# Mutating a minibinder against a Paenibacillus polymer-forming cytoskeletal protein

The target is a polymer-forming cytoskeletal protein from Paenibacillus.

Target sequence: MVEETVRHLLISGIGALKGGIFQEAKIEGVGDVDGDVVCTNFKLDGKVKVDGSVSAQKVEMNGVAFITGSLRSDSMSVQGKLEVKGDLIGEDLQLNAKLIVKGRCETESLRANGSLRMGMLNAGSVHIELNGTSHIAEIGGGHIHIQKQSAVSLNKWLKAPEIPPVSKLTAQMIEGDDIYLEYTTAAVVRGTNIIIGPGCKIGLVEYKAKFDQDKKAKVERAERI

Starting binder: MDDEEIAFLNFFKDQNPDDLLKALLEFMEDFLELIKSGILTGPAAKKMIKVQKRLFDMIKERMRKEGVSNEELIKKVEKMFEELEEAIKKKQ

The predicted pose of the binder on its target:
């Protein structure tokens, strides 16, 4: 029988390794991993492709990651670009990233700044600050807050920049308890308390308690349910 | 040193130096895109450039030891570092 010992994966440079079970995995450089990775802590400073799935308690990625399987983590911090061909499953996801998920994203909490592309997002709490173009066909949650990136300084405002801002989200369905949207185009938004902010174009709003909209938002139809 | 770290360094020895330069260039191009989009900023961006410079030095040393060179790819990497550093200054 194989007797387990504590193993650590430390990569510095450019290379390829097989997957496995590790206490900690750290990649500093450019790596290719063939097979599934199971570890307590996974840290990337660089670029990695994993031909398999990754399961960890804590994930920290700074750079570019491609995962052909699924990614599961209790705590995840990503700065850069992450593409997951399977599912993204977590508890606390904090992203400053371009995120592409071919499967579905399921988590307790999602806080993101950047652009997101996926078919389905389910989370107890969703907070997205848009930077670029996002597409999420279905969003389900408790609290959903989608806004334009709020970090614009007074210095940029005073300089009157000619920056063409492209910060948009498109969806088919957004359903939750408390919903606030900015710069979002959606066919249906359904919830208990719904506020439609600037830059939105919504086909149908179905609300149980409260509905309010910005004067410049476009809502074709609103119905209390 | 762990056996896994030693095995990774041995893999580096088996790779074609031109392919190592191309892998570094792809990493740098992805990184430049992230800087220009505003996703990577400040200290994280500077750390990534430091990693890339270390990789470049390792590849050049290997090419020197093997008596090989690819001036076209080396110039592309050097030009890319200039672009990366300029992009970081503009985004600070």
């Amino acid at each position: 029988m194989v007797e387990e010992t504590v193993r650590h994966l430390l990569i510095s440079g450019i290379g390829a390794l097989k997957g496995g079970i590790f206490q900690e995995a750290k990649i500093e450089g450019v790596g290719d991993v063939d097979g599934d990775v199971v570890c307590t802590n996974f840290k990337l400073d660089g670029k990695v492709k994993v031909d398999g799935s990754v399961s960890a308690q804590k994930v920290e990625m700074n750079g570019v990651a491609f995962i052909t399987g699924s990614l599961r983590s209790d705590s995840m911090s990503v700065q850069g670009k992450l593409e997951v061909k399977g599912d993204l499953i977590g508890e606390d996801l904090q992203l400053n990233a371009k995120l592409i998920v071919k499967g579905r994203c399921e988590t307790e909490s999602l806080r993101a700044n950047g652009s997101l592309r996926m078919g389905m997002l389910n989370a107890g709490s969703v907070h997205i600050e848009l930077n670029g173009t996002s597409h999420i066909a279905e969003i389900g949650g408790g609290h959903i807050h989608i806004q334009k990136q709020s970090a614009v300084s007074l210095n940029k405002w005073l300089k009157a920049p000619e920056i063409p801002p492209v910060s948009k989200l498109t969806a088919q369905m957004i359903e939750g308890d408390d919903i606030y949207l900015e710069y979002t185009t959606a066919a249906v938004v359904r919830g208990t308390n719904i506020i439609i902010g600037p830059g939105c174009k919504i086909g149908l709003v179905e609300y149980k308690a409260k509905f309010d909209q910005d004067k410049k938002a476009k809502v074709e139809r609103a119905e209390r349910i | 040193m762990d056996d896994e770290e030693i095995a990774f360094l041995n893999f580096f020895k088996d790779q074609n130096p031109d392919d190592l330069l191309k892998a570094l260039l792809e990493f740098m191009e992805d990184f430049l895109e992230l800087i220009k989009s505003g996703i990577l900023t400040g200290p994280a961006a500077k750390k990534m450039i430091k990693v890339q410079k270390r990789l470049f030095d390792m590849i050049k040393e290997r090419m020197r030891k093997e008596g090989v060179s690819n001036e076209e790819l080396i110039k592309k990497v050097e030009k890319m570092f200039e672009e990366l550093e300029e992009a970081i200054k503009k985004k600070q």

All structures here are computer models, so every effect on binding is a prediction rather than a measurement.

## Phe27Leu, Glu33Gln and Leu34Thr

In the binder's first helix, Phe27 lies against target Val30, Gly46 and Lys47, Glu33 forms a salt bridge with target Lys98, and Leu34 covers target Gly80 and Lys81. What happens with leucine, glutamine and threonine in their places?

Prediction: The variant is strongly deleterious, and the starting design remains the baseline. The binder cannot be placed reliably, so its new contacts are unknown. Shrinking two hydrophobic side chains while removing a charge may cost too much at once.

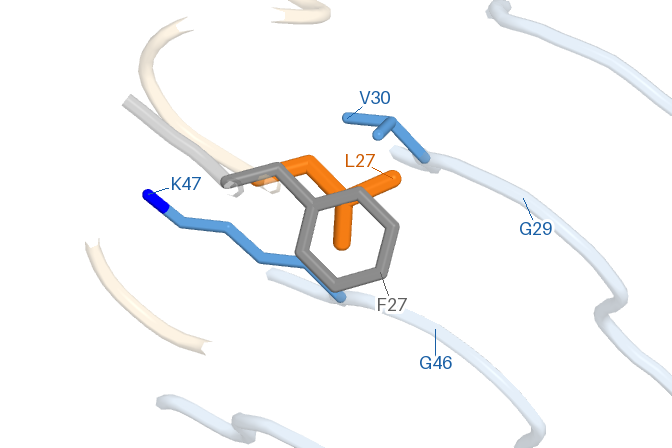
Phe27Leu, overlaid on the earlier pose near target Val30, Gly46 and Lys47, with the old side chain gray, the new one orange and target residues blue. In every panel, a dashed line is a polar contact in that particular model; the text counts only contacts that most of the models share.

## Phe8Gly, Asn10Lys and Ile39Phe

Phe8 in the binder's strand grazes target Leu17, while binder Asn10 has no steady partner. Ile39, in the loop after the first helix, meets target Asn96, Ala97 and Lys98. How do glycine, lysine and phenylalanine compare?

Prediction: Computed binding is greatly improved, and this becomes the baseline. Phe39 makes a backbone hydrogen bond with target Gly80 and spreads over Gly80, Asn96, Ala97, Gly114 and Asn131. Glycines leave backbone exposed, which plausibly suits a flat ring. Binder Gly8 and Lys10 make little contact, but may share the credit.

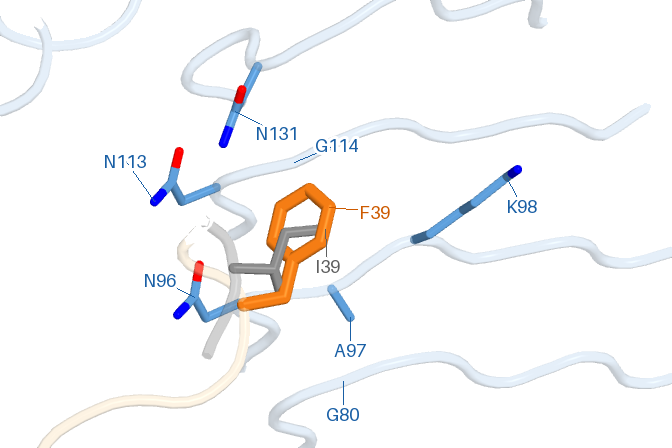
Ile39Phe among target Gly80, Asn96, Ala97, Gly114 and Asn131.

## Phe11Val and Lys91Arg

Binder loop residue Phe11 rests on target Ile14, Gly15 and Ala16, and Lys91 in the third helix brushes target Lys156 and Trp157. What do valine and arginine change?

Prediction: The pair is about neutral and is not kept. Val11 only skims target Ile14, and Arg91 skims target Trp157, suggesting that the ring at position 11 is dispensable.

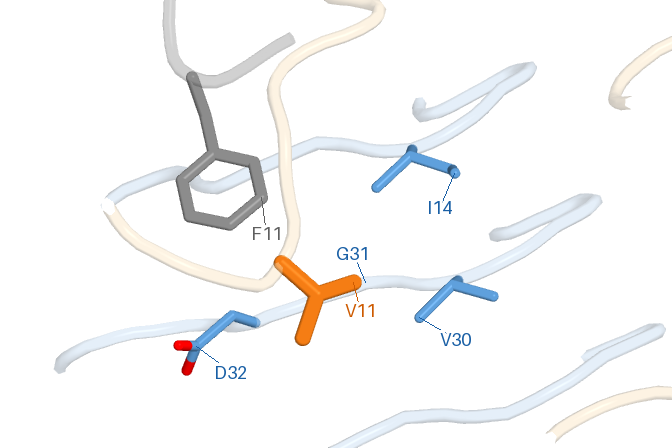
Phe11Val near target Ile14 and Val30, with the old binder overlaid on the new pose.

## Lys36Ala and Met48Phe

Lys36 in the binder's first helix has no lasting target contact, whereas Met48 in the second lies on target Asp45, Gly46 and Asn62. How do alanine and phenylalanine fare?

Prediction: This variant is far inferior by the score and is dropped. Phe48 retains target Asp45 and Gly46 but loses Asn62, and binder Arg54 loses its salt bridge to target Glu28. Since Ala36 also touches nothing on the target, the likelier cause is a rigid ring fitting less well than flexible methionine.

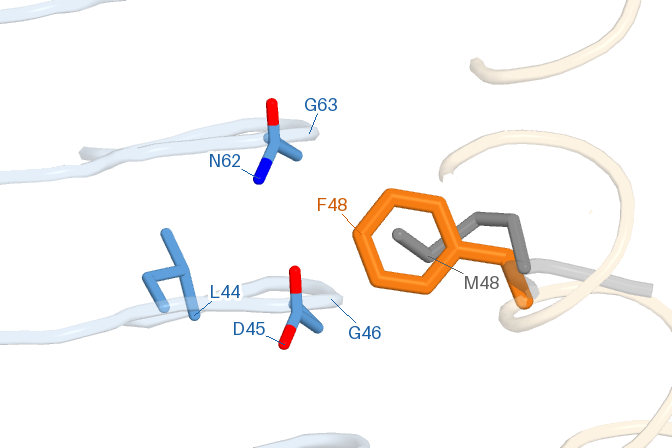
Met48Phe beside target Asp45, Gly46 and Asn62.

## Phe11Leu, Glu26Asp, Val51Ile and Leu55Ile

Binder Phe11 covers target Ile14 through Ala16, and first-helix Glu26 just reaches target Lys47. In the second helix, Val51 grazes target Glu28, Gly29 and Asp45, while Leu55 meets target Gly13 and Ile14. What do four conservative swaps add up to?

Prediction: Modeled binding is improved, making this the baseline. Asp26 forms a salt bridge with target Lys47, and the larger Ile51 settles against target Glu28 and Asp45. Leu11 and Ile55 both hold target Ile14, which gains a backbone hydrogen bond with binder Phe12. Several small adjustments in fit may be adding together.

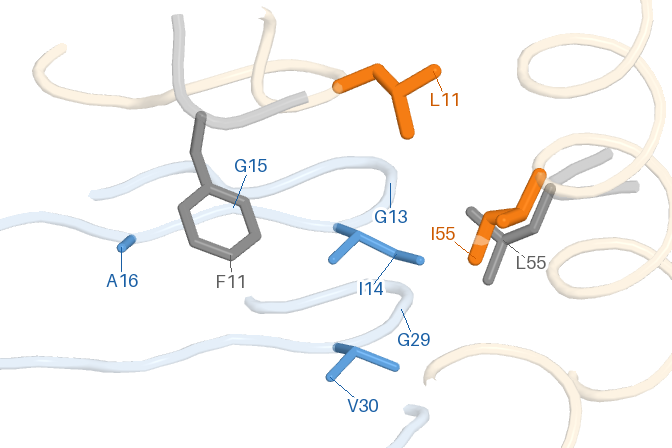
Leu55Ile and Phe11Leu around target Gly13, Ile14 and Gly15.

## Ala7Gly, Ser37Thr and Lys90Val

These binder positions make only glancing contacts: strand residue Ala7 with target Leu10 and Leu17, first-helix Ser37 with target Asn131, and third-helix Lys90 with target Lys159. Does changing them matter?

Prediction: Expected binding is essentially unchanged, and the baseline stays. Val90 leans on target Lys159, and binder Glu4 gains backbone hydrogen bonds with target Val6 and His8, but the additions bring no clear benefit.

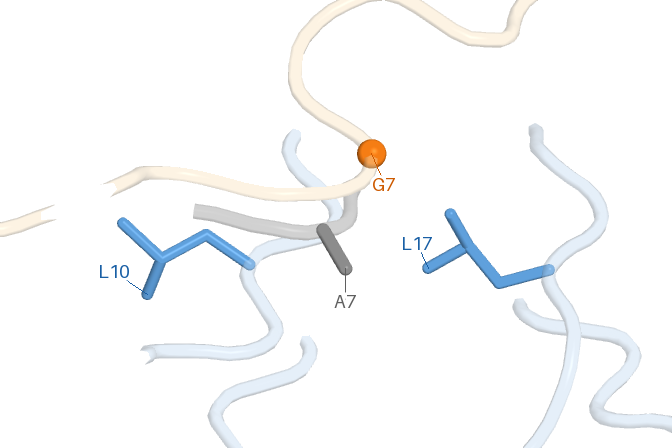
Ala7Gly near target Leu10 and Leu17, with the old binder overlaid on the new pose.

## Leu9Val and Phe12Asp

Leu9 in the binder's strand lightly touches target Leu10 and Ser12. In the following loop, Phe12 bonds to the backbone of target Ile14 and lies over Gly15. What follows from valine and aspartate here?

Prediction: The pair is beneficial and joins the baseline. Val9 makes backbone hydrogen bonds with target Leu10 and Ser12 and nestles against Ile11, Gly15 and Leu17. Asp12 keeps the backbone bond to target Ile14. Valine favors strand geometry, so it may help the binder pair with the target's strand, though neither mutation is tested alone.

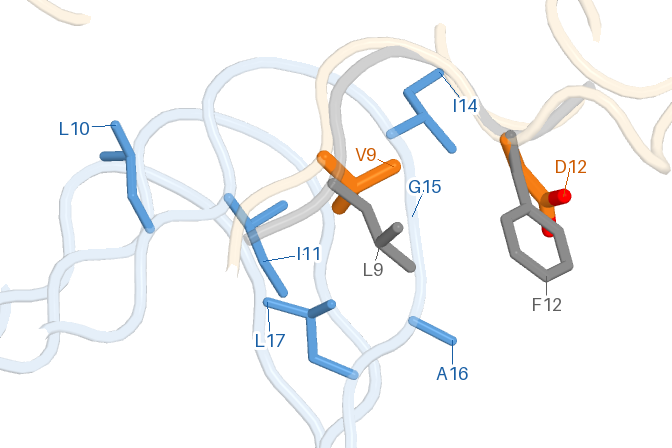
Leu9Val and Phe12Asp along target Leu10, Ile11, Ile14 and Leu17.

## Val9Ile, Asp12Met, Asp30Glu and Ser37Asn

Binder Val9 and Asp12 make the backbone bonds just described. In the first helix, Asp30 pairs with target Lys47 and touches Val64, while Ser37 brushes target Asn131. What is the effect of enlarging all four?

Prediction: Computed binding is reduced, so the baseline holds. Ile9 keeps its backbone bonds but loses target Ile11, Met12 loses the bond to target Ile14, and Glu30 keeps its salt bridge but leaves target Val64. Backbone bonds to target Val6 also disappear, so looser strand pairing is a plausible cause.

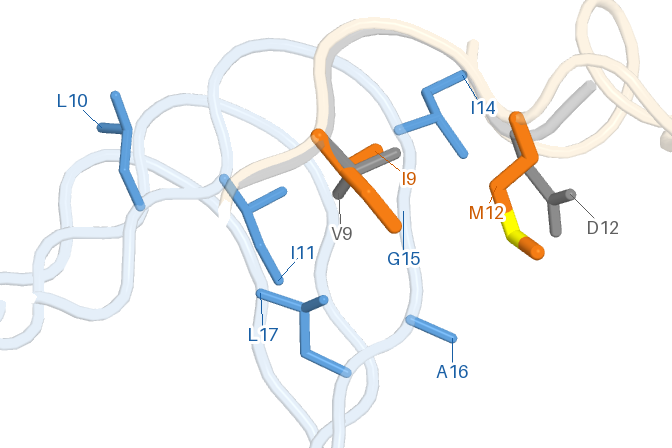
Val9Ile and Asp12Met beside target Ile11, Ile14, Gly15 and Ala16.

## Thr41Ser and Lys91Met

The backbone of binder loop residue Thr41 hydrogen-bonds to target Gln79, and binder Lys91 rests against target Leu158. How do serine and methionine perform?

Prediction: The variant ties roughly with the baseline and is set aside. Ser41 adds a hydrogen bond to target Gln79, and Met91 meets target Trp157. Contacts lost by binder Leu11 and Leu40 may offset these gains.

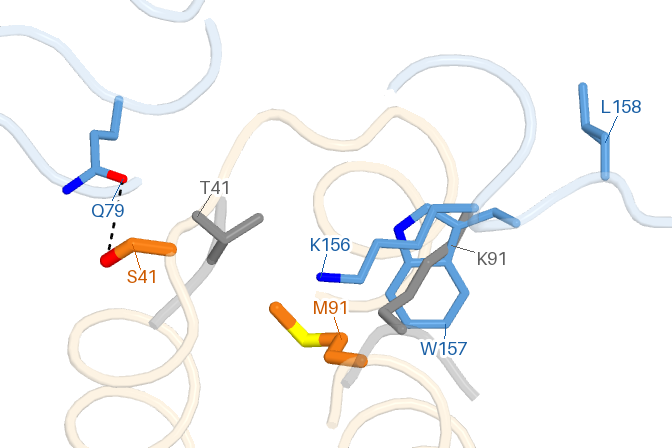
Thr41Ser and Lys91Met with target Gln79, Trp157 and Leu158.

## Ser37Glu and Thr41Ser

Binder Ser37 sits loosely by target Asn131, and Thr41 bonds to target Gln79. What if a negative charge at 37 accompanies serine at 41?

Prediction: The effect is about neutral, and neither mutation is kept. Binder Glu37 and Glu33 both form salt bridges with target Lys98, while Ser41 engages target Gln79 and Trp157. Binder Arg54 loses its bridge to target Glu28, so the variant may simply trade charge pairs.

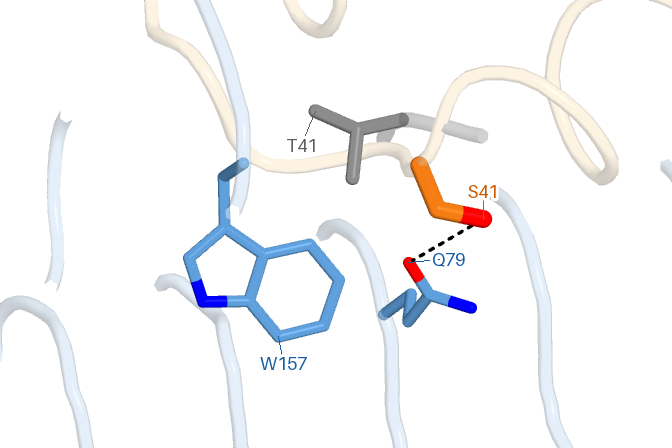
Thr41Ser near target Gln79 and Trp157.

## Thr41Ser, Ala44Val and Lys50Arg

Beyond binder Thr41 and its bond to target Gln79, the second helix carries Ala44, which touches target Asn62, and Lys50, which has no stable partner. Do serine, valine and arginine shift the balance?

Prediction: Modeled binding is about the same, leaving the baseline in place. Ser41 repeats its extra contacts, Val44 reaches target Gln79 as well as Asn62, and Arg50 stays unengaged. Binder Leu40 loses target Asn62, perhaps canceling any gain.

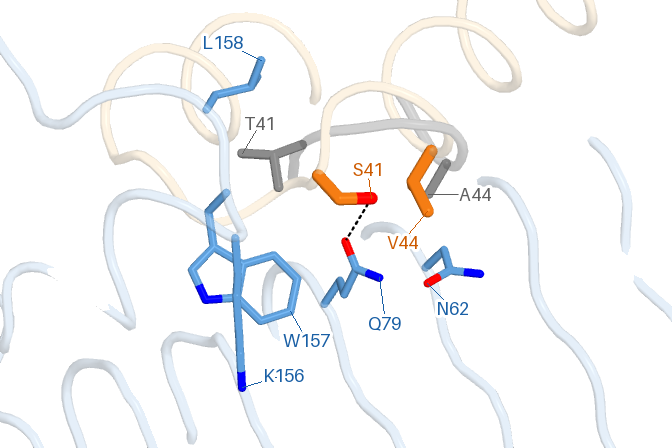
Thr41Ser and Ala44Val beside target Asn62, Gln79 and Trp157.

## Glu4Tyr, Ala7Phe, Ala23Trp and Lys47Gln

In the binder's strand, Glu4 touches target His8, and Ala7 bonds to the backbone of target His8 and Leu10. In its helices, Ala23 meets target Ile14, and the binder's own Lys47 forms salt bridges with target Glu28 and Asp45. What do three aromatics and a glutamine do?

Prediction: Expected binding is sharply reduced, and the variant is discarded. Phe7 has no steady contact, Tyr4 moves to target Asp32, and Gln47 loses the salt bridges, although Trp23 reaches target Ile14 and Val30. Disrupted strand pairing and the missing positive charge could both contribute.

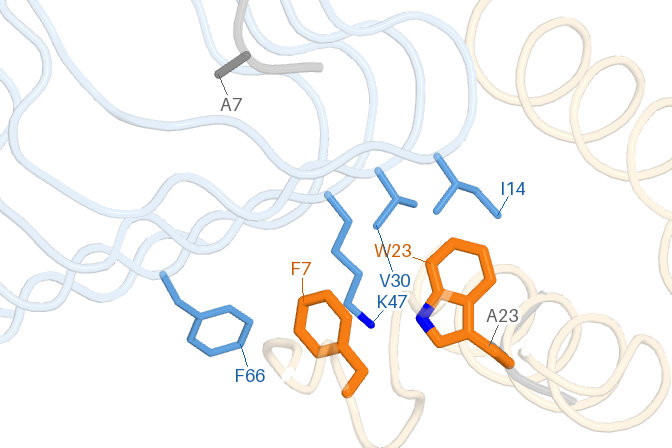
Ala7Phe and Ala23Trp with target Ile14, Val30, Lys47 and Phe66, the old binder overlaid on the new pose.

## Glu5Pro and Phe27Lys

Binder Glu5 pairs through its backbone with target Val6 and His8, and binder Phe27 covers target Gly29, Val30 and Gly46. How are proline and lysine received?

Prediction: By the score, the variant is inferior and is not kept. Lys27 touches the same residues as the ring did, but Pro5 loses the backbone bonds, and binder Asp3 loses its bond to target Val6. Proline lacks an amide hydrogen to donate, so it probably frays the strand. A charge beside target Val30 may add to the cost.

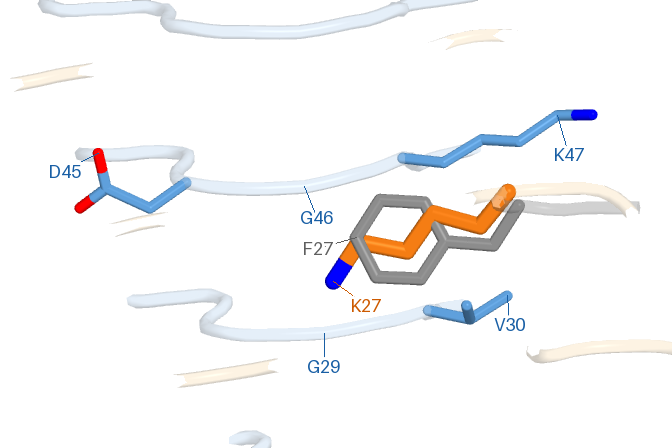
Phe27Lys over target Gly29, Val30 and Gly46.

## Ser37Glu, Thr41Ser and Ala44Val

Binder Ser37 grazes target Asn131, Thr41 bonds to target Gln79, and Ala44 touches target Asn62. What happens when these familiar mutations come together?

Prediction: Together they are roughly neutral, and the baseline stands. Glu37 pairs with target Lys98, and Ser41 again adds contacts with target Gln79 and Trp157. Binder Lys47 loses its bridge to target Glu28, suggesting another exchange of comparable interactions.

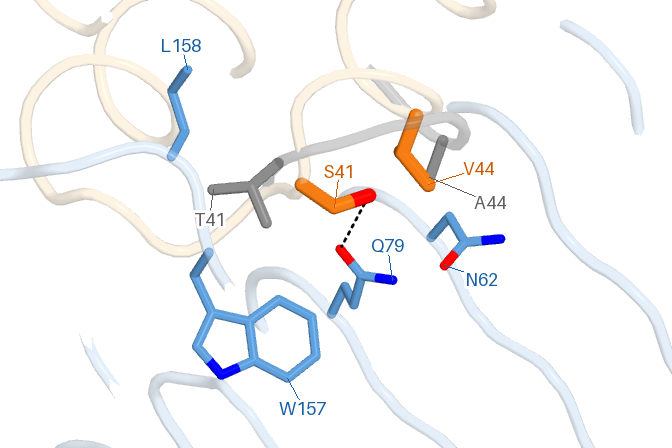
Thr41Ser and Ala44Val among target Asn62, Gln79, Trp157 and Leu158.

## Asp3Glu, Val9Glu and Phe27Ala

Near the binder's N-terminus, Asp3 bonds to target Thr5 and Val6. The Val9 side chain meets target Ile11, Gly15 and Leu17, and Phe27 covers target Gly29, Val30 and Gly46. What comes of two glutamates and an alanine?

Prediction: Computed binding is effectively unchanged, so the baseline is retained. Glu3 and Glu9 shed some contacts but preserve their backbone bonds. Ala27 touches target Lys47, and binder Phe31 now meets target Gly46 and Lys47, possibly standing in for the missing ring.

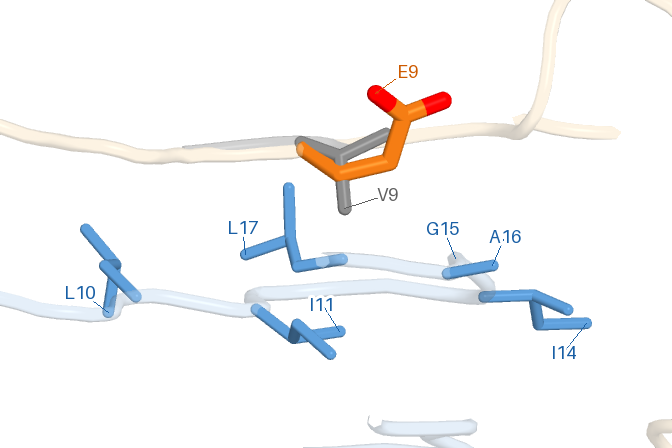
Val9Glu beside target Leu10, Ile11, Gly15 and Leu17.

## Ala7Thr, Lys10Leu, Asp12Asn and Ile55Asn

Binder Ala7 bonds to the backbone of target His8 and Leu10, as binder Lys10 and Asp12 do to target Ile14. Ile55 rests against target Gly13 and Ile14. How do threonine, leucine and two asparagines compare?

Prediction: The combination is deleterious and is not adopted. Those backbone bonds survive, but binder Asn55 and Leu11 both lose target Ile14. Poorer hydrophobic cover for that side chain is a likely reason, though no single mutation is isolated.

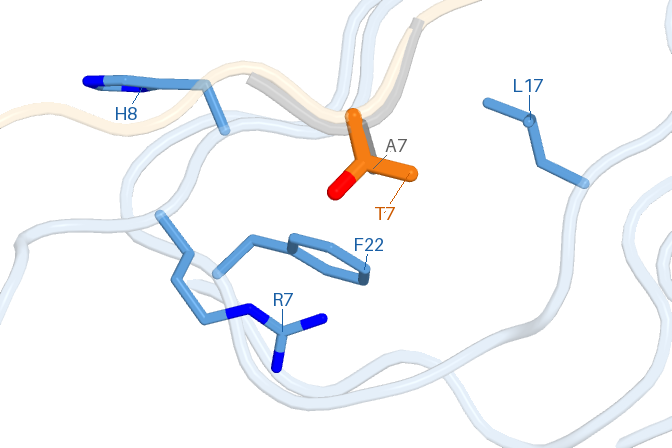
Ala7Thr near target Arg7, His8, Leu17 and Phe22.

## The final design and what the predictions favor

The best design is the baseline reached with Leu9Val and Phe12Asp, which also carries Phe8Gly, Asn10Lys, Phe11Leu, Glu26Asp, Ile39Phe, Val51Ile and Leu55Ile. Its interface is modeled with confidence, and its predicted binding is greatly improved over the start.

Final binder: MDDEEIAGVKLDKDQNPDDLLKALLDFMEDFLELIKSGFLTGPAAKKMIKIQKRIFDMIKERMRKEGVSNEELIKKVEKMFEELEEAIKKKQ

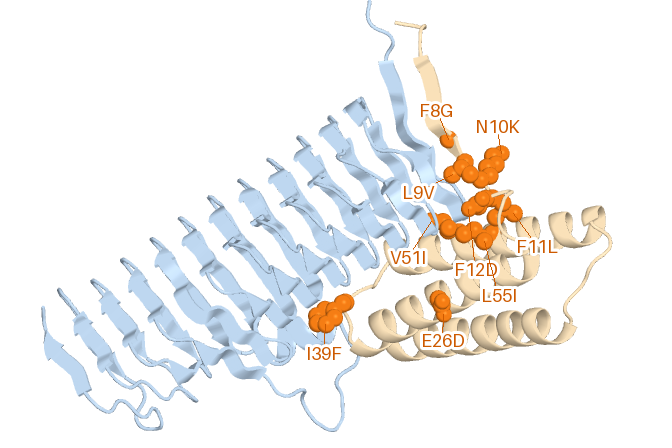
The final complex, with the target pale blue, the binder pale orange and side chains that differ from the start as orange spheres.

Because the mutations come in groups, preferences at single positions are inferences. The predictions favor a binder strand and flanking loops that pair with the target's backbone from Val6 to Ile14, using binder positions 3, 5, 7, 9, 10 and 12. Valine suits position 9, although keeping the backbone bonds seems to matter more than that side chain.

They also favor hydrophobic residues at binder positions 11, 20, 23 and 55 around target Ile14, phenylalanine at 39 over target Gly80 and Gly114, and methionine at 48 with isoleucine at 51 near target Asp45. Binder Phe27 and Leu34 cover other glycine-rich patches, though the ring at 27 appears replaceable when Phe31 steps in. Complementary charges complete the interface, with binder Lys47 facing target Glu28 and Asp45, binder Arg54 facing target Glu28, and binder Asp30 facing target Lys47.

The modeled results argue against proline at binder position 5, a bulky ring at 7 or 48, a polar residue at 55 and loss of the charge at 47. Extra contacts from positions 37, 41, 44, 90 and 91 bring no clear predicted gain.